Biochemist: Which surface of this FMN reductase does the antibody Fv cover? Both start from these sequences.

Target: MGLVPAAVTIITARHGALRNGLTATAVTSVSAEPPQLLICVNRQASAEPLIDGAGRFAVNILTPAHEDAARRFAQSKLSAEERFAGGWIDLPSGVPALADALAVFDCRVVQQSRLGTHSLFIGEVLEIATGAGEPLLYHAGRYRTLA

Antibody: VH: EVQLQESGPSLVKPSQTLSLTCSVTGDDVAYGIWSWIRKFPGNKLEYMGYIIGEEQTVYHPSLKSRISITRDTSKNQYYLQLNSVTTEDTATYYCAREPYDYWGQGTSVTVSS VL: DIVLTQSPATLSVTPGDSVSLSCRASQSIGDELHWYQQKSHESPRLLIKYASELLSGIPSRFSGSGSGTDFTLSINSVETEDFGMYFCQQDYGDYFTFGGGTKLEIK

The two are predicted to dock like this:
Amino acid sequence: MGLVPAAVTIITARHGALRNGLTATAVTSVSAEPPQLLICVNRQASAEPLIDGAGRFAVNILTPAHEDAARRFAQSKLSAEERFAGGWIDLPSGVPALADALAVFDCRVVQQSRLGTHSLFIGEVLEIATGAGEPLLYHAGRYRTLA
Amino acid sequence: EVQLQESGPSLVKPSQTLSLTCSVTGDDVAYGIWSWIRKFPGNKLEYMGYIIGEEQTVYHPSLKSRISITRDTSKNQYYLQLNSVTTEDTATYYCAREPYDYWGQGTSVTVSS
Amino acid sequence: DIVLTQSPATLSVTPGDSVSLSCRASQSIGDELHWYQQKSHESPRLLIKYASELLSGIPSRFSGSGSGTDFTLSINSVETEDFGMYFCQQDYGDYFTFGGGTKLEIK
Repeated sequence: MGLVPAAVTIITARHGALRNGLTATAVTSVSAEPPQLLICVNRQASAEPLIDGAGRFAVNILTPAHEDAARRFAQSKLSAEERFAGGWIDLPSGVPALADALAVFDCRVVQQSRLGTHSLFIGEVLEIATGAGEPLLYHAGRYRTLA
Repeated sequence: EVQLQESGPSLVKPSQTLSLTCSVTGDDVAYGIWSWIRKFPGNKLEYMGYIIGEEQTVYHPSLKSRISITRDTSKNQYYLQLNSVTTEDTATYYCAREPYDYWGQGTSVTVSS
Repeated sequence: DIVLTQSPATLSVTPGDSVSLSCRASQSIGDELHWYQQKSHESPRLLIKYASELLSGIPSRFSGSGSGTDFTLSINSVETEDFGMYFCQQDYGDYFTFGGGTKLEIK
């Protein structure tokens, strides 16, 4: 699986006074009408209970300019404050979003399942924001760009 | 089927600590968000706080100096501790799972000399 | 804290009447407003989430509307089992709050 190039995302959520997120490459389109996507989140991830409790999340599609953010949200030992260092705005829902993301999908959970070590969330896409640039990729253990 | 049940004393003296237990069946307290909510005489509801993830807690600012919410995953229980109670803490106490579609039956607590 | 102001405090009606209950937030909360019913000696029961999404098993005579700061719970043709307290609750802010409640009572 490390040989399959994937677009890098940050999944973000907010519940009350808490916000967090995680770097992810496993985001899949599920339906076009209504627009829905699937995310797969480790049940041990600090962001998982926020997604579960709030029933809301955002998928932030990254550009190469966001590689440092991708690294921060992949580090399990960083605090949420350390992860959200600069460049984040609040969506109208209060969910954090990356201001200059390639795209942001603002989602509401419509279905979830707990499968072994992971939670699956199906989100209906409520809003889409698009930016400019190229995707940040992950391949063979490295962050990559389109050449 | 998820069920929540409060237990603890119905009478507590002022200045003492109120301790309540929520016993959970049909779900795992290690996951999700587990809340305490109280209803005062006069039907005013107050969200007291919750526990989430690996022992993260959020408390209402008015209670922050006196409240503690903890859990024991081996017993599938979570707890409310409210220190230095006064007669103003007389209420019915509820445990609930977010997004609040599962509530306990409530336990009435009177704070009185 | 986000203050939720419910009005009226008491609404006296005859079964068959249609009613609307108001909840106003002290700041915009999007659609993060939820409605609960609490009958005497019972736990609160969630009726509507996200301002307008009716939960499964709740009679279709209940509906919700609004966004931002002004929200309404409507009951079309009140039935005798509908009398009780109704609360709005927000989970938008850092700290969640309930409105003061509306008592729906028989005239």

Structural biologist: It covers target His15 and Leu18 and a border of arginines. Structures and outcomes here are all predictions, with no experiment behind them. Each chain is numbered sequentially, and heavy or light marks antibody residues.

Biochemist: What comes of tryptophan in place of heavy Asp27, serine in place of heavy Tyr50, leucine in place of light Tyr50 and tyrosine in place of light Asp94?

Structural biologist: The aspartates pair with target Arg114 and Arg14, and the tyrosines hydrogen-bond to target His15 and Ala54. Predicted affinity falls sharply. No reliable pose emerges, and no single change can be blamed.

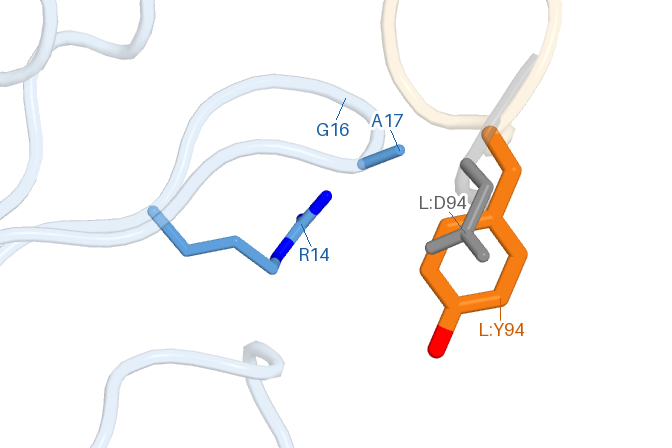
Tyrosine (orange) in place of light Asp94 (gray), with target Arg14, Gly16 and Ala17 (blue). Here and below, any dashes link polar atoms that lie close in one sampled model; the text goes by what most predictions agree on, which may be fewer bonds.

Biochemist: And valine in place of heavy Ile52, with phenylalanine, serine and proline in place of light Glu32, Leu54 and Tyr95?

Structural biologist: The isoleucine touches target Leu18, Pro49 and Leu50, the glutamate pairs with target Arg56, and the others lack steady contacts. Predicted binding is unchanged, so the starting design stays. Valine loses target Leu18, phenylalanine meets target Ser93, and the salt bridges to target Arg56 and Arg14 disappear, suggesting neither is essential.

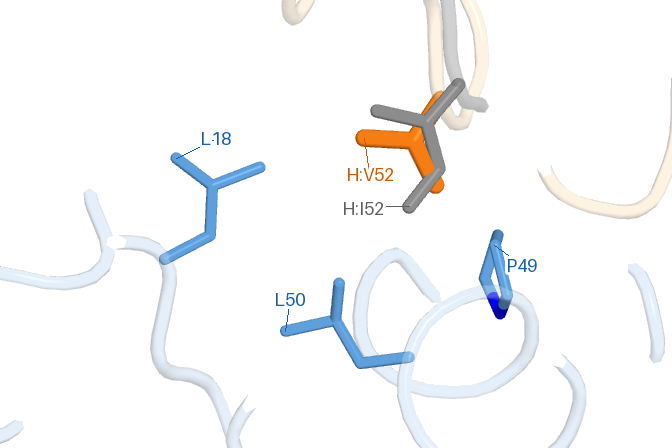
Valine in place of heavy Ile52, with target Leu18, Pro49 and Leu50.

Biochemist: What about arginine and asparagine in place of heavy Tyr31 and Tyr50, with phenylalanine and serine in place of light Gly93 and Asp94?

Structural biologist: The tyrosines rest against target Arg43 and His15, and the light pair sits by target Arg14. This mutant is far less likely to bind, by the model. Its placement is too uncertain to explain why.

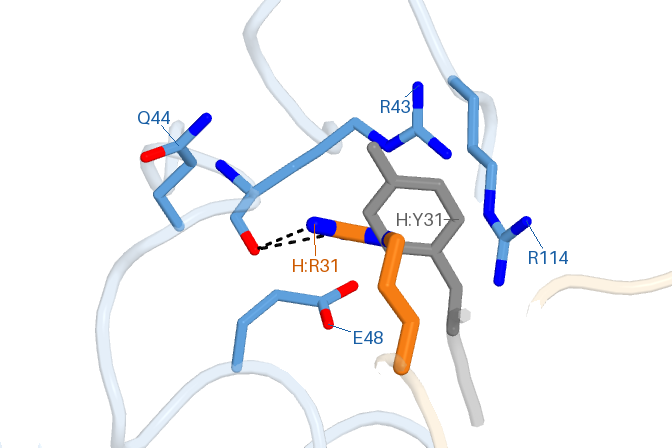
Arginine in place of heavy Tyr31, with target Arg43, Gln44, Glu48 and Arg114.

Biochemist: Aspartate in place of heavy Glu98?

Structural biologist: The glutamate hydrogen-bonds to target His15. The change is predicted to be neutral and is not kept. The shorter acid only grazes that histidine, so the bond seems dispensable.

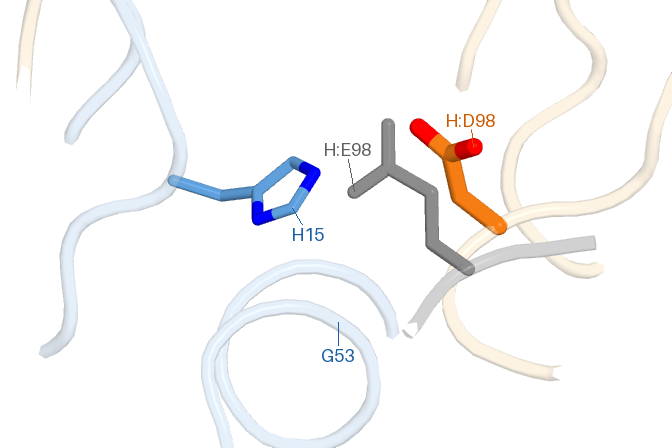
Aspartate in place of heavy Glu98, with target His15 and Gly53.

Biochemist: Glutamine and aspartate in place of heavy Asp27 and Ile33, plus tryptophan and alanine in place of light Asp31 and Tyr50?

Structural biologist: The heavy residues contact target Arg114 and His15, and both light residues engage target Arg108. Predicted binding is greatly reduced, with no dependable pose. Losing both partners of target Arg108, or burying a charge where isoleucine sits, might contribute.

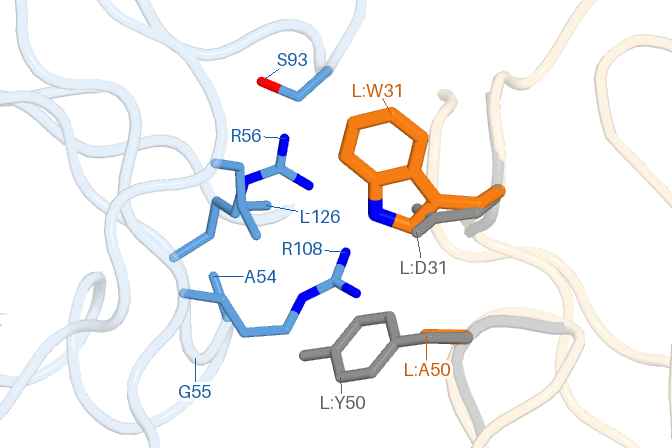
Tryptophan and alanine in place of light Asp31 and Tyr50, overlaid on the earlier pose near target Ala54, Arg56 and Arg108.

Biochemist: How about lysine and aspartate in place of heavy Gly53 and Pro99, with leucine and isoleucine in place of light Tyr92 and Gly93?

Structural biologist: Only the tyrosine makes firm contacts, with target Arg14 and Ser93. The mutant comes out far behind in the prediction and cannot be placed confidently. Replacing glycines and a proline may distort the loops.

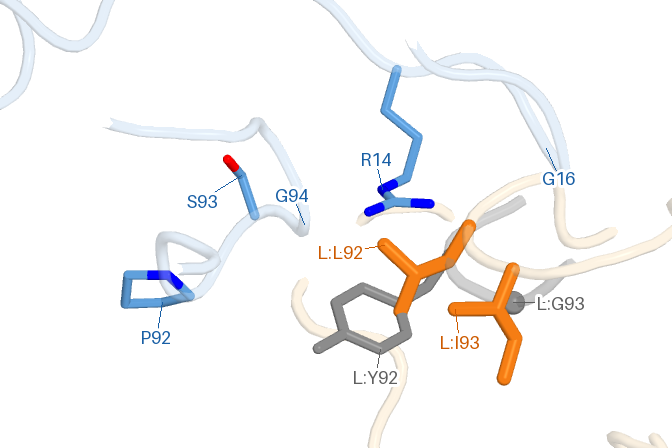
Leucine and isoleucine in place of light Tyr92 and Gly93, with target Arg14, Gly16 and Ser93.

Biochemist: Histidine in place of heavy Gly32?

Structural biologist: The glycine scarcely reaches target Pro49 and Asp52. Predicted affinity rises, making this the current lead. Histidine hydrogen-bonds to target Asp52, probably helping by giving that acid a donor. Meanwhile light Glu32 gains a salt bridge to target Arg108, and heavy Ile52 leaves target Leu18.

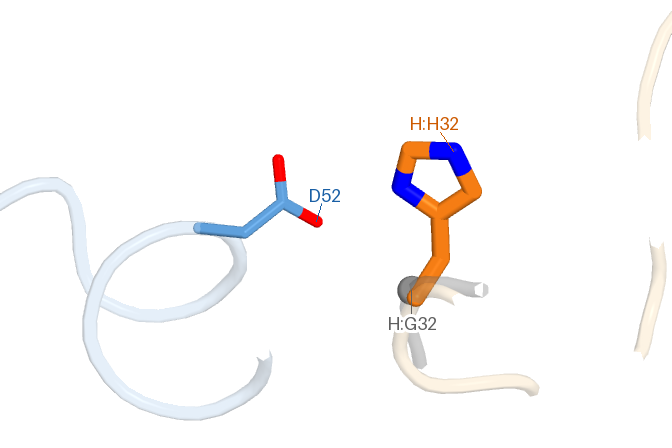
Histidine in place of heavy Gly32, with target Asp52.

Biochemist: And leucine in place of heavy Tyr100?

Structural biologist: That tyrosine has no lasting target contact. The change is predicted to be beneficial and joins the current lead. Leucine makes none either, but heavy Ile33 now reaches target Leu50, while heavy Tyr50 loses a hydrogen bond to target His15. The benefit may be indirect, through loop packing.

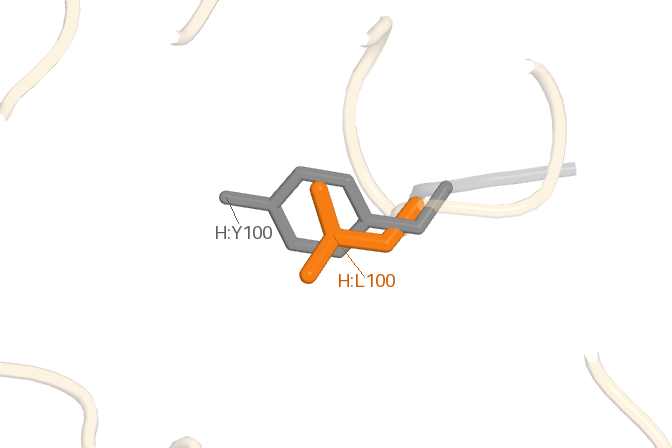
Leucine in place of heavy Tyr100, with no target residue close enough to draw.

Biochemist: Glutamate in place of light Gly93?

Structural biologist: The glycine brushes target Arg14 and Gly16. Predicted binding is reduced, so the current lead stands. Glutamate also merely brushes them. Light Asp94 pairs with target Arg14 and light Tyr92 loses target Ser93, mixed shifts that give no clear explanation.

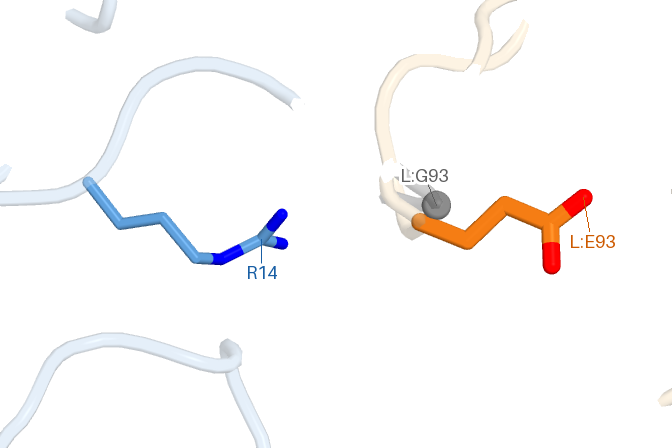
Glutamate in place of light Gly93, with target Arg14.

Biochemist: What of lysine and valine in place of heavy Ala30 and Ile52, with aspartate and phenylalanine in place of light Glu53 and Tyr92?

Structural biologist: The isoleucine touches target Pro49 and Leu50, and the tyrosine contacts target Arg14, Pro92 and Ser93. The others have no steady partner. This mutant comes out ahead in the prediction and becomes the current lead. Valine keeps only target Pro49; phenylalanine, lacking the hydroxyl, drops the bond to target Pro92; and heavy Val58 gains target Ala17. These contacts don't reveal which change helps.

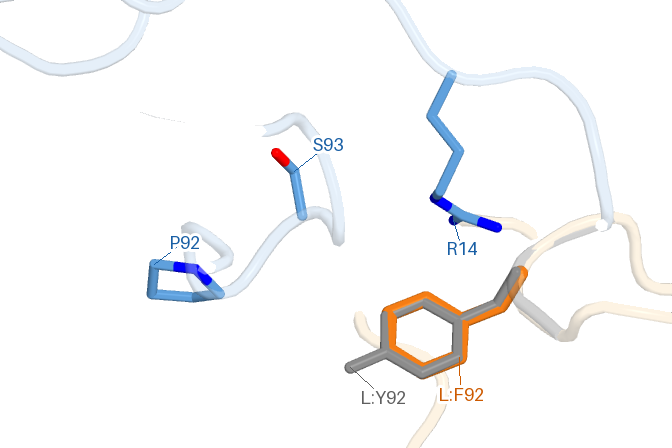
Phenylalanine in place of light Tyr92, with target Arg14, Pro92 and Ser93.

Biochemist: Tryptophan in place of light Tyr50?

Structural biologist: The tyrosine lies against target Arg108. Predicted binding is unchanged, and tyrosine stays. Tryptophan holds that contact and adds target Gly55, while light Glu32 loses its bridge to target Arg108. Either ring seems to suit the arginine's flat face.

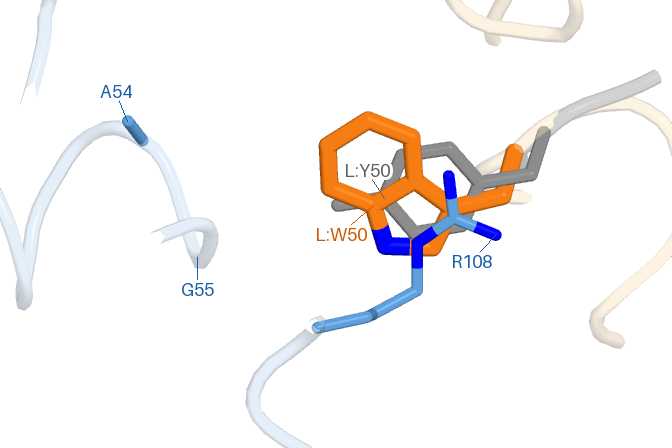
Tryptophan in place of light Tyr50, with target Ala54, Gly55 and Arg108.

Biochemist: Glycine in place of heavy Val52, with isoleucine, asparagine and phenylalanine in place of light Tyr50, Gly93 and Asp94?

Structural biologist: Valine, tyrosine and aspartate contact target Pro49, Arg108 and Ala17 respectively, and light Gly93 skims target Arg14. Predicted affinity falls steeply. Phenylalanine lies against target Gly16 and Ala17 without the former backbone hydrogen bond, the new glycine and isoleucine lose their predecessors' packing, and heavy Tyr50 leaves target His15. These losses probably add up.

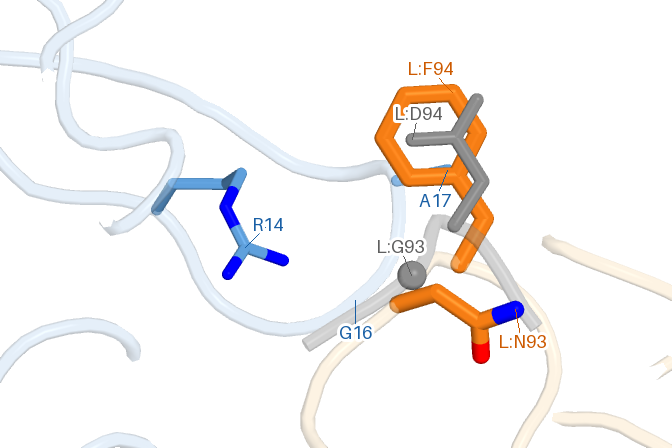
Phenylalanine and asparagine in place of light Asp94 and Gly93, with target Arg14, Gly16 and Ala17.

Biochemist: What about glycine in place of light Asp94, alone?

Structural biologist: The aspartate touches target Ala17 and bonds to it backbone to backbone. Predicted affinity holds level, and the current lead is retained. Glycine preserves the bond, suggesting the main chain matters more here than the acid.

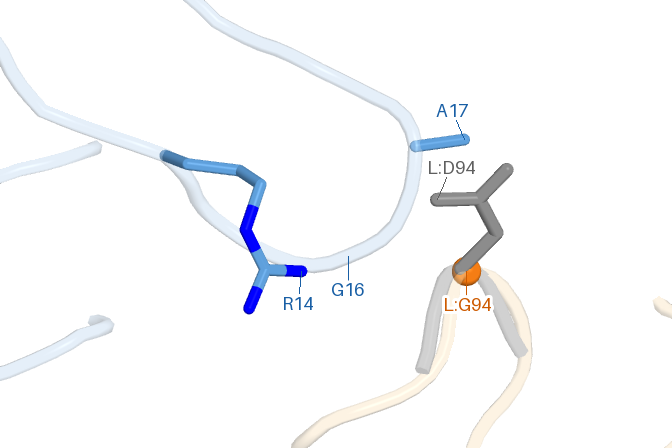
Glycine in place of light Asp94, with target Arg14, Gly16 and Ala17.

Biochemist: Alanine in place of heavy Tyr50?

Structural biologist: The tyrosine covers target His15 and Leu18 and bonds to that histidine's backbone. The change is predicted to be neutral and is not adopted. Alanine makes no stable contact, but heavy Val52 shifts from target Pro49 to Leu18, perhaps compensating.

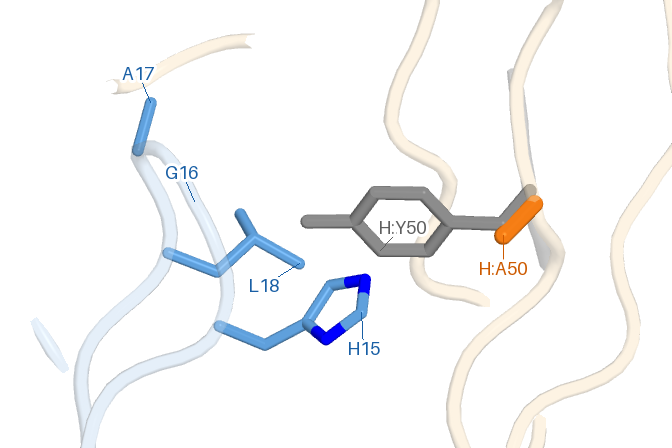
Alanine in place of heavy Tyr50, with target His15 and Leu18.

Biochemist: And lysine in place of heavy Tyr50, with valine, isoleucine and asparagine in place of light Asp91, Phe92 and Asp94?

Structural biologist: The tyrosine sits as just described. Light Asp91 grazes target Arg14, light Phe92 contacts target Arg14 and Ser93, and light Asp94 holds target Ala17. The mutant is less likely to bind, by the model. Lysine, isoleucine and asparagine preserve the old contacts, valine makes none, and light Glu32 loses its bridge to target Arg108. The contacts leave the decline unexplained.

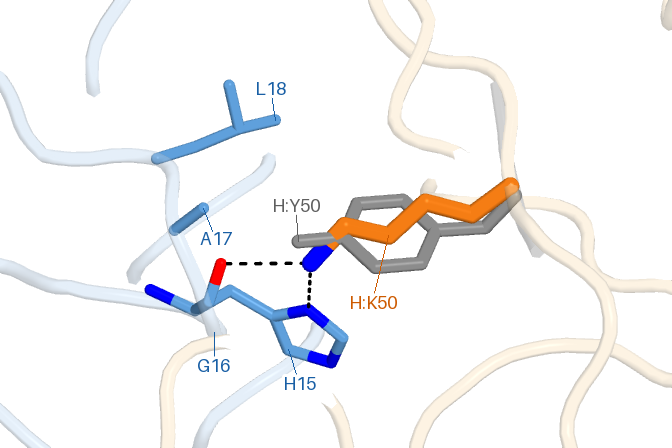
Lysine in place of heavy Tyr50, with target His15 and Leu18.

Biochemist: Which design is best overall?

Structural biologist: The current lead, carrying heavy Lys30, His32, Val52 and Leu100 with light Asp53 and Phe92. It comes out far ahead of the start in the prediction, with a confidently modelled interface.

Its sequence: VH: EVQLQESGPSLVKPSQTLSLTCSVTGDDVKYHIWSWIRKFPGNKLEYMGYIVGEEQTVYHPSLKSRISITRDTSKNQYYLQLNSVTTEDTATYYCAREPLDYWGQGTSVTVSS VL: DIVLTQSPATLSVTPGDSVSLSCRASQSIGDELHWYQQKSHESPRLLIKYASDLLSGIPSRFSGSGSGTDFTLSINSVETEDFGMYFCQQDFGDYFTFGGGTKLEIK

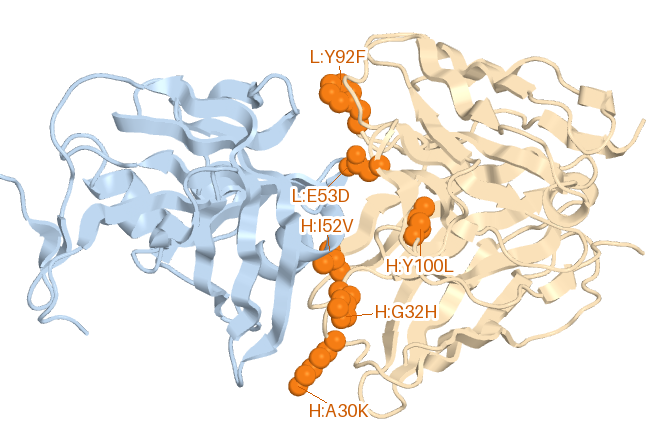
The whole final complex, target pale blue and antibody pale orange, with side chains that differ from the start as orange spheres.

Biochemist: So what does this target want from a binder?

Structural biologist: The predictions favor histidine at heavy 32, bonding to target Asp52, and leucine over tyrosine at heavy 100, away from the contact surface. Nonpolar heavy Ile33, Val52 and Val58 cover the patch around target His15, Leu18 and Pro49. Acids at light 31 and 32 and an aromatic ring at light 50 meet target Arg108 and Arg56, while light 92 and 94 supply backbone bonds to target Arg14 and Ala17.

The side chains of heavy Tyr50 and light Asp94 can each be trimmed without predicted cost. The predictions argue against replacing light Gly93, since every mutant doing so falls behind. Nonaromatic residues at light 50 and bulky rings at light 94 also look unfavorable, though that evidence comes only from combined changes.